The starting design is a nanobody that rests its binding loops against a DUF2255 family protein from Actinomycetes. All structures and binding outcomes here come from computer prediction, not measurement.

Target: MSGWTEEQLDGIGGTGEIRITSRGDDGELRRSRIIWVVREGDELYVRSVNGSGAAWYRGTRDHLAGHVSADGVEADVAFEDADDSLDDRIDAAYRAKYGAGSAAVDQITSPDARATTMRLVPDPA

Starting nanobody: QVQLVESGGGLVQPGGSLRLSCAASGFIFILAVMNWVRQPPGKGLEWVSDIYSFGRFITYADSVEGRFTIIRDNDKKMVYLQMTSLKTEDTAVYYCARGDMEGEVTPGSMDFDYEGQGTQVTVSS

Backbone model:
């Protein structure tokens, strides 16, 4: 099975914050982080508000695999870098979800944050 | 400039209750993980609790779980610590501390980049 279920989209994509982690070399989940998430279409996207230097973002680079959860809904995921042609649509999703014109949204839609945009791909069952 | 101002401390009997407040200014409040830490007499700092942007992710030190409740009000830029069932061991200076939104989610983490001046809580007969 590929793609997100409606339960996962509602639970993970509909909440303000999610728990995210990446897998290490031994296949074990690292310590988690709490980050923002947006839904665009039937896909879920994340960014680092601190840009590419953020430890959790760098942790994804080794294996591009991890886990997400919110409100008891969870999934193992792959991380895929999003094509930068999507940046404006994903910016719009952040503005709609978290409030246009806020300083926090300005930061997560900045060039440094845009560069970290990844699609969350649910692992096949 | 960053400011964190704690208040609400005082003298209380064992079993009593107290609510601490922290007023924040000078930074993008919603991007910060907010923490309470404490320093008992003659001891180092002990982490007490943290709360993420929307109050959906909260952790507590084992010694206070079930007795203390952390609350944030993003509109007023306030953090609170509601303490109940206080014990003499809770006697300490309590500090509000700022962490980064993307900081590691590790109970007991002391990775703060600013702390306030503190408010004294004394629990004695």
């Amino acid at each position: 099975m590929s793609g997100w279920t409606e339960e996962q989209l509602d639970g993970i994509g509909g909440t303000g914050e999610i728990r995210i982690t990446s897998r290490g070399d031994d296949g074990e989940l690292r310590r988690s982080r709490i980050i923002w998430v947006v839904r665009e279409g039937d896909e879920l996207y994340v960014r680092s508000v601190n840009g590419s230097g953020a430890a959790w973002y760098r942790g994804t680079r080794d294996h591009l695999a991890g886990h997400v959860s919110a409100d008891g809904v969870e999934a193992d995921v792959a991380f895929e870098d999003a094509d930068d042609s999507l940046d404006d649509r994903i910016d719009a999703a952040y503005r709609a979800k978290y409030g246009a014109g806020s300083a926090a949204v300005d930061q997560i839609t900045s060039p440094d944050a845009r560069a970290t945009t990844m699609r969350l791909v649910p692992d096949p069952a | 400039q960053v400011q964190l101002v704690e208040s609400g401390g005082g003298l209380v009997q064992p079993g009593g209750s107290l609510r601490l407040s922290c007023a924040a200014s000078g930074f993008i409040f919603i991007l910060a993980v907010m923490n309470w830490v404490r320093q008992p007499p003659g001891k180092g700092l002990e982490w007490v609790s943290d709360i993420y942007s929307f109050g959906r992710f909260i952790t507590y030190a084992d010694s206070v779980e079930g007795r203390f409740t952390i609350i944030r009000d993003n509109d007023k830029k306030m953090v609170y610590l509601q303490m109940t069932s206080l014990k003499t061991e809770d006697t300490a200076v309590y500090y509000c501390a700022r962490g980064d939104m993307e900081g590691e989610v590790t109970p007991g983490s002391m990775d703060f980049d600013y702390e306030g001046q503190g408010t004294q809580v004394t629990v004695s007969s």

Residues are numbered sequentially along each chain, not by an antibody scheme. The binder's I28 and L31 lean on a target helix at A104, while its second loop, positions 52 to 57, gathers around target E17 and I34. In the third loop, E102 hydrogen-bonds to target S48, N50 and W56, and E104 pairs with target R31. Each variant is built on the best design so far, called the template.

The first variant changes F to N at position 54, F to W at 57 and G to Q at 103. F54 lies against target G16, E17, W36 and Y98, F57 covers target E17 to R19 and I34, and G103 grazes target R33. Predicted binding weakens sharply, and no reliable pose emerges. Reshaping both phenylalanines may spoil the second loop's fit.

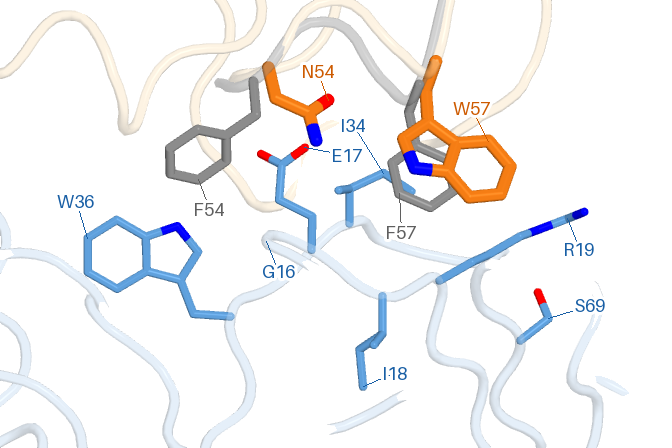
F to N at 54 and F to W at 57, old side chains gray and new ones orange, with target residues including E17, I34 and W36 in blue. These views use one predicted model apiece and draw its polar contacts as dashes; the discussion ignores those that don't recur across predictions.

Next come V to R at position 33, Y to G at 52 and R to D at 56. V33 has no steady partner, Y52 rests on target I34, and R56 bonds to target T15 and D71. The set is predicted to weaken binding. G52 only brushes target E17, and D56 puts a like charge near it. Lost packing and repulsion could both contribute.

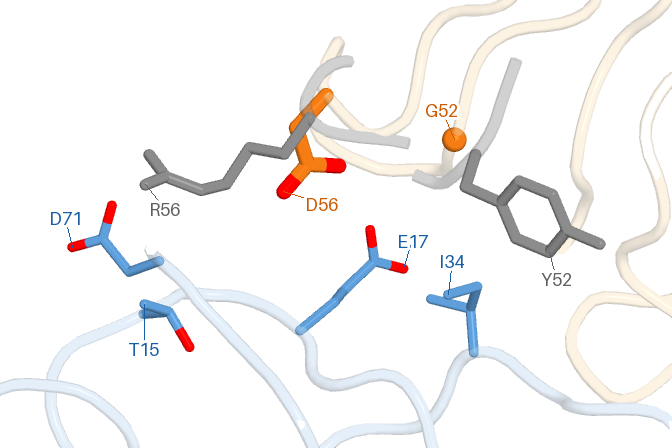
Y to G at 52 and R to D at 56, beside target T15, E17, I34 and D71.

Another variant pairs I to Y at position 28 with E to H at 102. I28 touches target A103 and A104, and E102 sits among target S48, V49, N50 and W56. Modelled binding is far weaker, with no dependable placement. Histidine probably cannot reproduce glutamate's hydrogen bonds, though the larger tyrosine may also interfere.

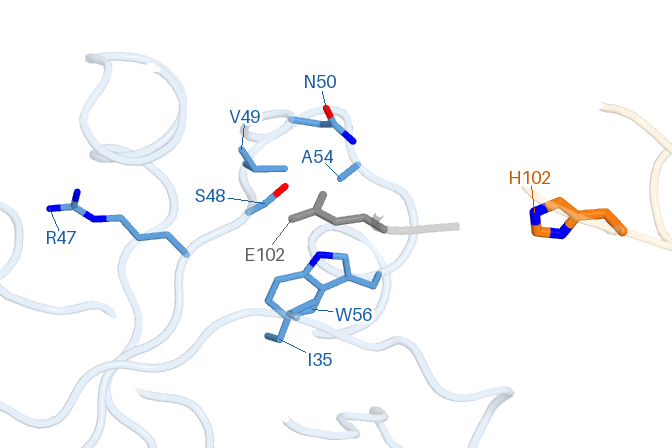
E to H at 102, overlaid on the template's pose near target S48, N50 and W56.

Y to D at position 52 and G to A at 103 alter the ring on target I34 and the glycine skimming target R33. Together they are predicted to weaken binding greatly, leaving the pose uncertain. A short, charged aspartate is likely a poor neighbor for a greasy isoleucine.

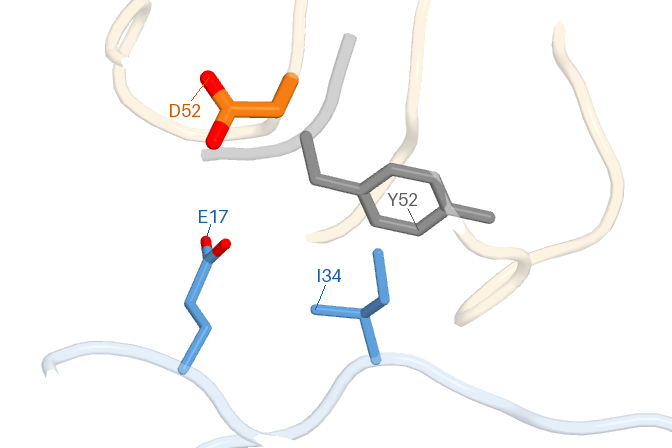
Y to D at 52, with target E17 and I34.

Now I changes to P at position 30, F to S at 57 and T to I at 106. I30 and T106 graze target A104 and R31 respectively, while F57 spans target E17 to R19 and I34. Computed binding weakens substantially. S57 hydrogen-bonds to target E17 and I106 settles on target R31, but binder S53 loses a bond to E17. The additions apparently cannot replace the ring's broad packing.

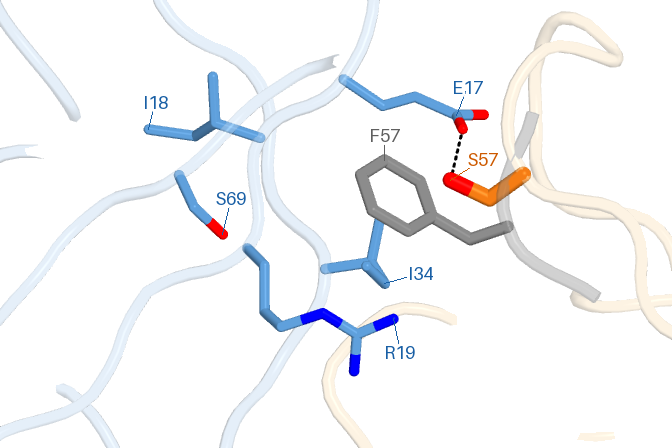
F to S at 57, facing target E17, I18, R19 and I34.

The next mutations are F to V at position 54 and F to Y at 112. F54 reaches target G16, E17, W36 and Y98, whereas F112 has no steady contact. The pair is predicted to strengthen binding greatly, and this variant becomes the template. V54 keeps only target G16 and E17. Binder I30 now meets target W36, S53 redirects a hydrogen bond to that tryptophan, and the G55 backbone bonds to target E17. Y112 still has no partner, so the smaller valine may be letting its neighbors settle in.

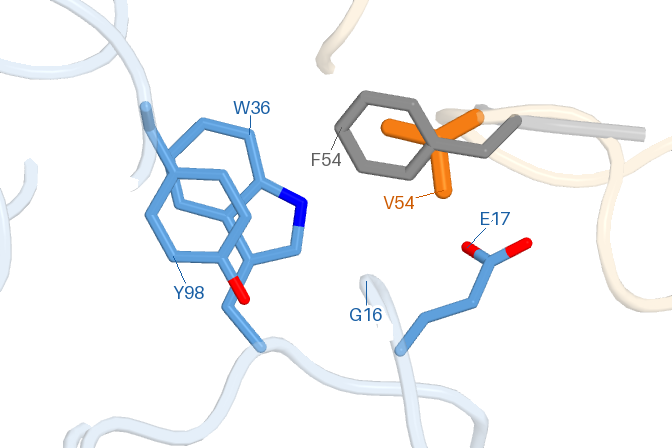
F to V at 54, among target G16, E17, W36 and Y98.

On this template, Y changes to F at position 52 and F to L at 57. Both old rings touch target I34, and F57 also covers target E17 to R19. Predicted binding is much weaker. F52 retains its contact, but L57 lets go of target I18 and R19, and binder G55 and R56 lose backbone bonds to target E17. Leucine may be too small to seat the loop.

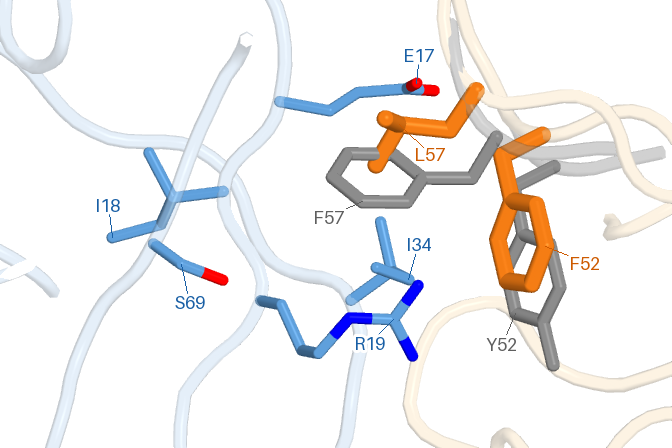
Y to F at 52 and F to L at 57, near target E17, I18, R19 and I34.

V to F at position 54 comes with G to S at 103. The valine touches target G16 and E17, and the glycine skims target S32 and R33. These mutations are predicted to weaken binding. F54 regains target W36 and Y98, while the contacts recently gained by binder I30, S53 and G55 vanish. S103 remains marginal, supporting the idea that the ring obstructs its neighbors.

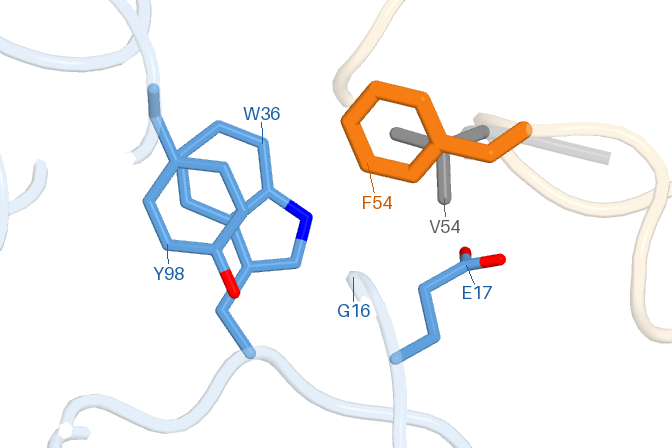
V to F at 54, with target G16, E17, W36 and Y98.

A further variant makes V to R at position 33, R to K at 56 and G to A at 103. R56 engages target T15, E17 and D71, G103 grazes target S32 and R33, and V33 has no steady partner. Predicted binding strengthens, and all three mutations carry forward. K56 keeps the salt bridge to target D71 but drops T15, and the other two add no contacts. The contacts do not explain this gain.

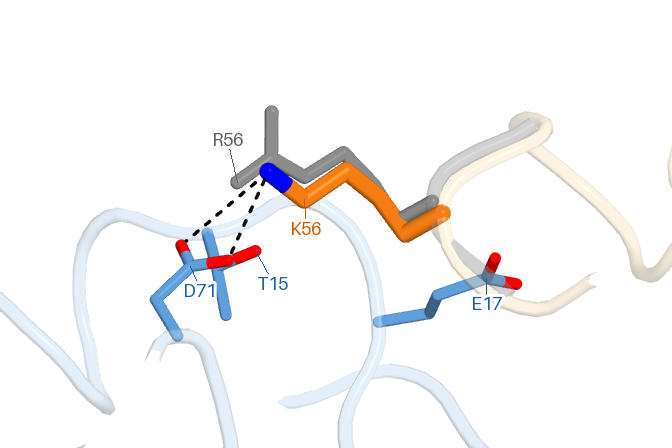
R to K at 56, beside target T15, E17 and D71.

Then come L to I at position 31, V to L at 54 and V to T at 105. L31 touches target W36, V49, A104 and Q107, V54 meets target G16 and E17, and V105 lies along target S32 to I34. The combination is predicted to weaken binding. T105 adds hydrogen bonds to target R19 and S32, but I31 loses target Q107, and the binder's G55 and F57 backbones release target E17. A poorer fit may outweigh the new bonds.

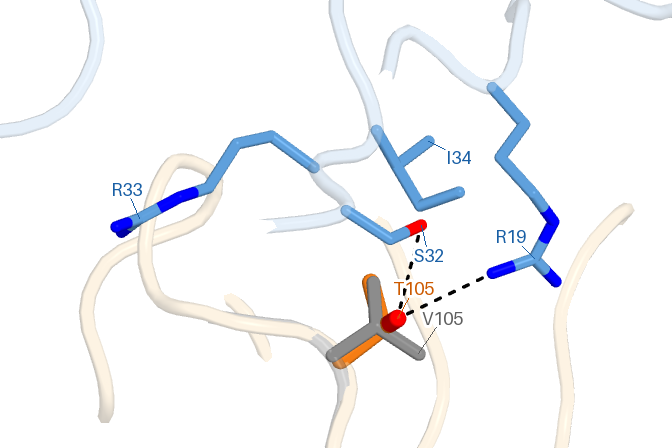
V to T at 105, alongside target R19, S32, R33 and I34.

Y to F at position 52, K to N at 56 and F to L at 57 all fall in the second loop. The old rings share target I34, F57 also covers target E17 to R19, and K56 pairs with target D71. Modelled binding weakens severely. N56 trades the salt bridge for a hydrogen bond to target T15, and L57 stops packing against target E17 and I18. The F52 and L57 pairing is again suspect, though their effects cannot be separated.

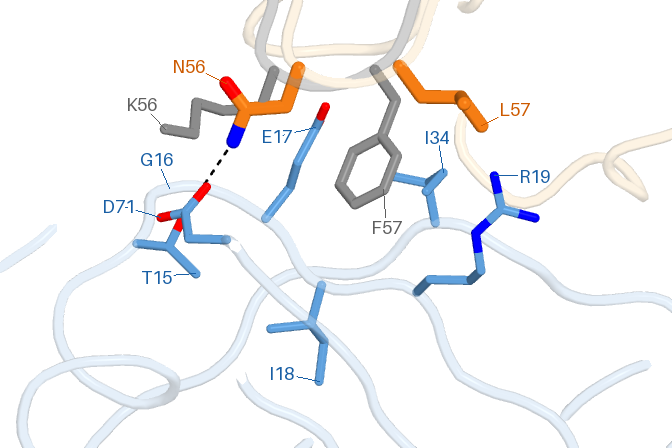
K to N at 56 and F to L at 57, near target T15, E17, I34 and D71.

In the third loop, E changes to H at position 102 and V to Y at 105. E102 bonds to target S48, V49, N50 and W56, and V105 follows target S32 to I34. The result is far weaker predicted binding. Of that polar cluster, H102 retains only N50, while Y105 trades target R33 for R19. Losing the carboxylate's network is a likely cause.

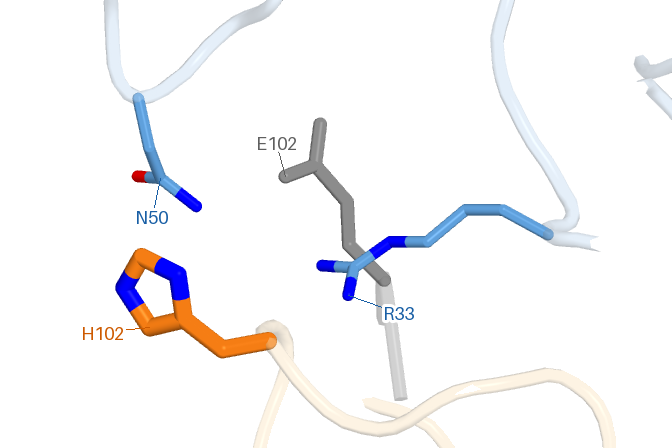
E to H at 102 near target R33 and N50, with the template overlaid on the variant's pose.

Next are A to S at position 32, K to E at 56 and T to D at 106. Only K56 has steady contacts, with target E17 and D71. This set is predicted to strengthen binding and joins the template. D106 forms a salt bridge with target R31, E56 hydrogen-bonds to the backbone of target G16 and E17, and binder S32 has no steady partner. These gains may offset both the lost D71 pairing and the like charge near E17.

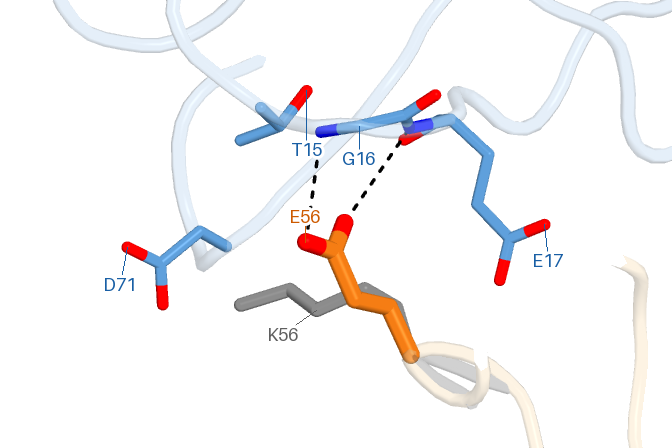
K to E at 56, with target T15, G16, E17 and D71.

Another variant combines V to F at position 54, E to R at 56 and M to F at 101. V54 and E56 engage target G16 and E17, and M101 rests on target I35 and W36. Computed binding is much weaker. R56 recovers target D71 and F101 adds target V49, but binder S53 loses its bond to target W36 as F54 moves against it. Crowding around the tryptophan is a plausible contributor.

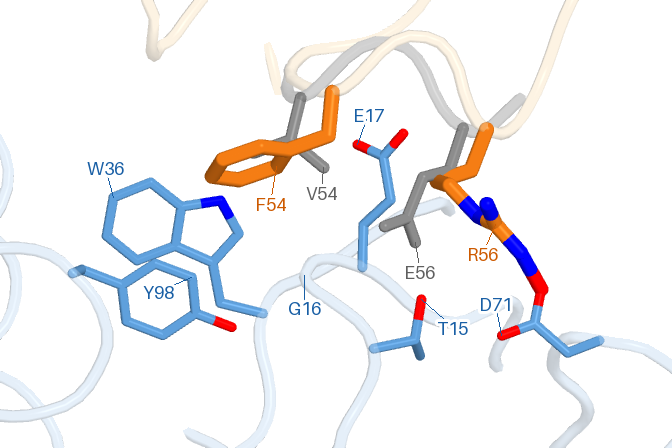
V to F at 54 and E to R at 56, among target E17, W36, D71 and Y98.

Y to L at position 52 and E to R at 102 replace the ring on target I34 and the acid bonded to target S48, N50 and W56. They are predicted to weaken binding sharply, and no trustworthy pose results. Arginine, a long hydrogen-bond donor, probably cannot fill a site suited to an acceptor.

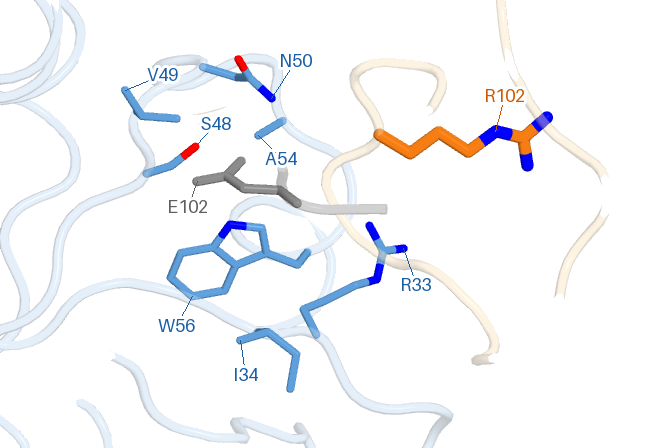
E to R at 102, overlaid on the template's pose near target S48, N50 and W56.

Y to L at position 52 also appears with F to I at 57 and M to W at 101. The old rings share target I34, and the methionine touches target I35 and W36. Predicted binding weakens greatly, and the pose is unresolved. Removing both rings while adding bulk nearby may ruin the shape match.

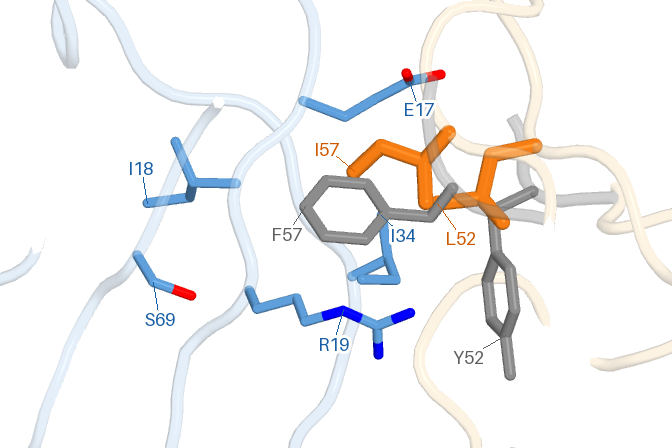
Y to L at 52 and F to I at 57, facing target E17, I18, R19 and I34.

The best design overall: QVQLVESGGGLVQPGGSLRLSCAASGFIFILSRMNWVRQPPGKGLEWVSDIYSVGEFITYADSVEGRFTIIRDNDKKMVYLQMTSLKTEDTAVYYCARGDMEAEVDPGSMDYDYEGQGTQVTVSS

It differs from the start by S32, R33, V54, E56, A103, D106 and Y112. Its modelled interface is confident, and its predicted binding is far stronger than the starting design's.

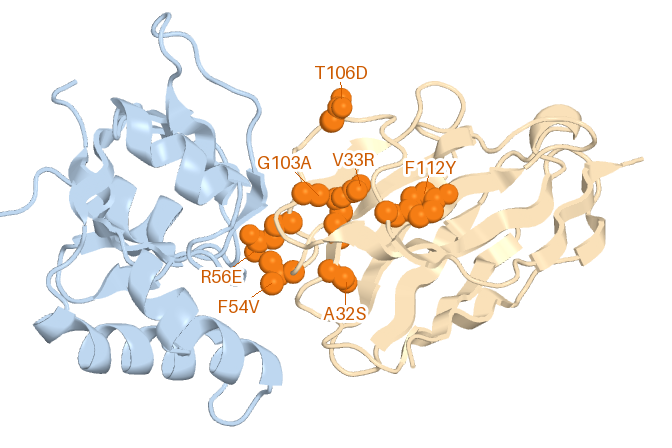
The whole final complex, target pale blue and binder pale orange, with side chains that differ from the start as orange spheres.

For this target, the predictions favor a binder with tyrosine at 52 and phenylalanine at 57 over target I34, and glutamate at 102 to accept hydrogen bonds around target S48, N50 and W56. They prefer a compact valine at 54, which appears to leave target W36 open to binder I30 and S53, with L31 and M101 supplying nonpolar packing. Acids at 104 and 106 complement target R31, and glutamate at 56 can reach the target backbone. The predictions disfavor losing either aromatic ring, adding bulk at 54 or 101, and placing histidine or arginine at 102. Because the mutations always come in groups, each of these preferences is an inference, best supported where the pattern recurs.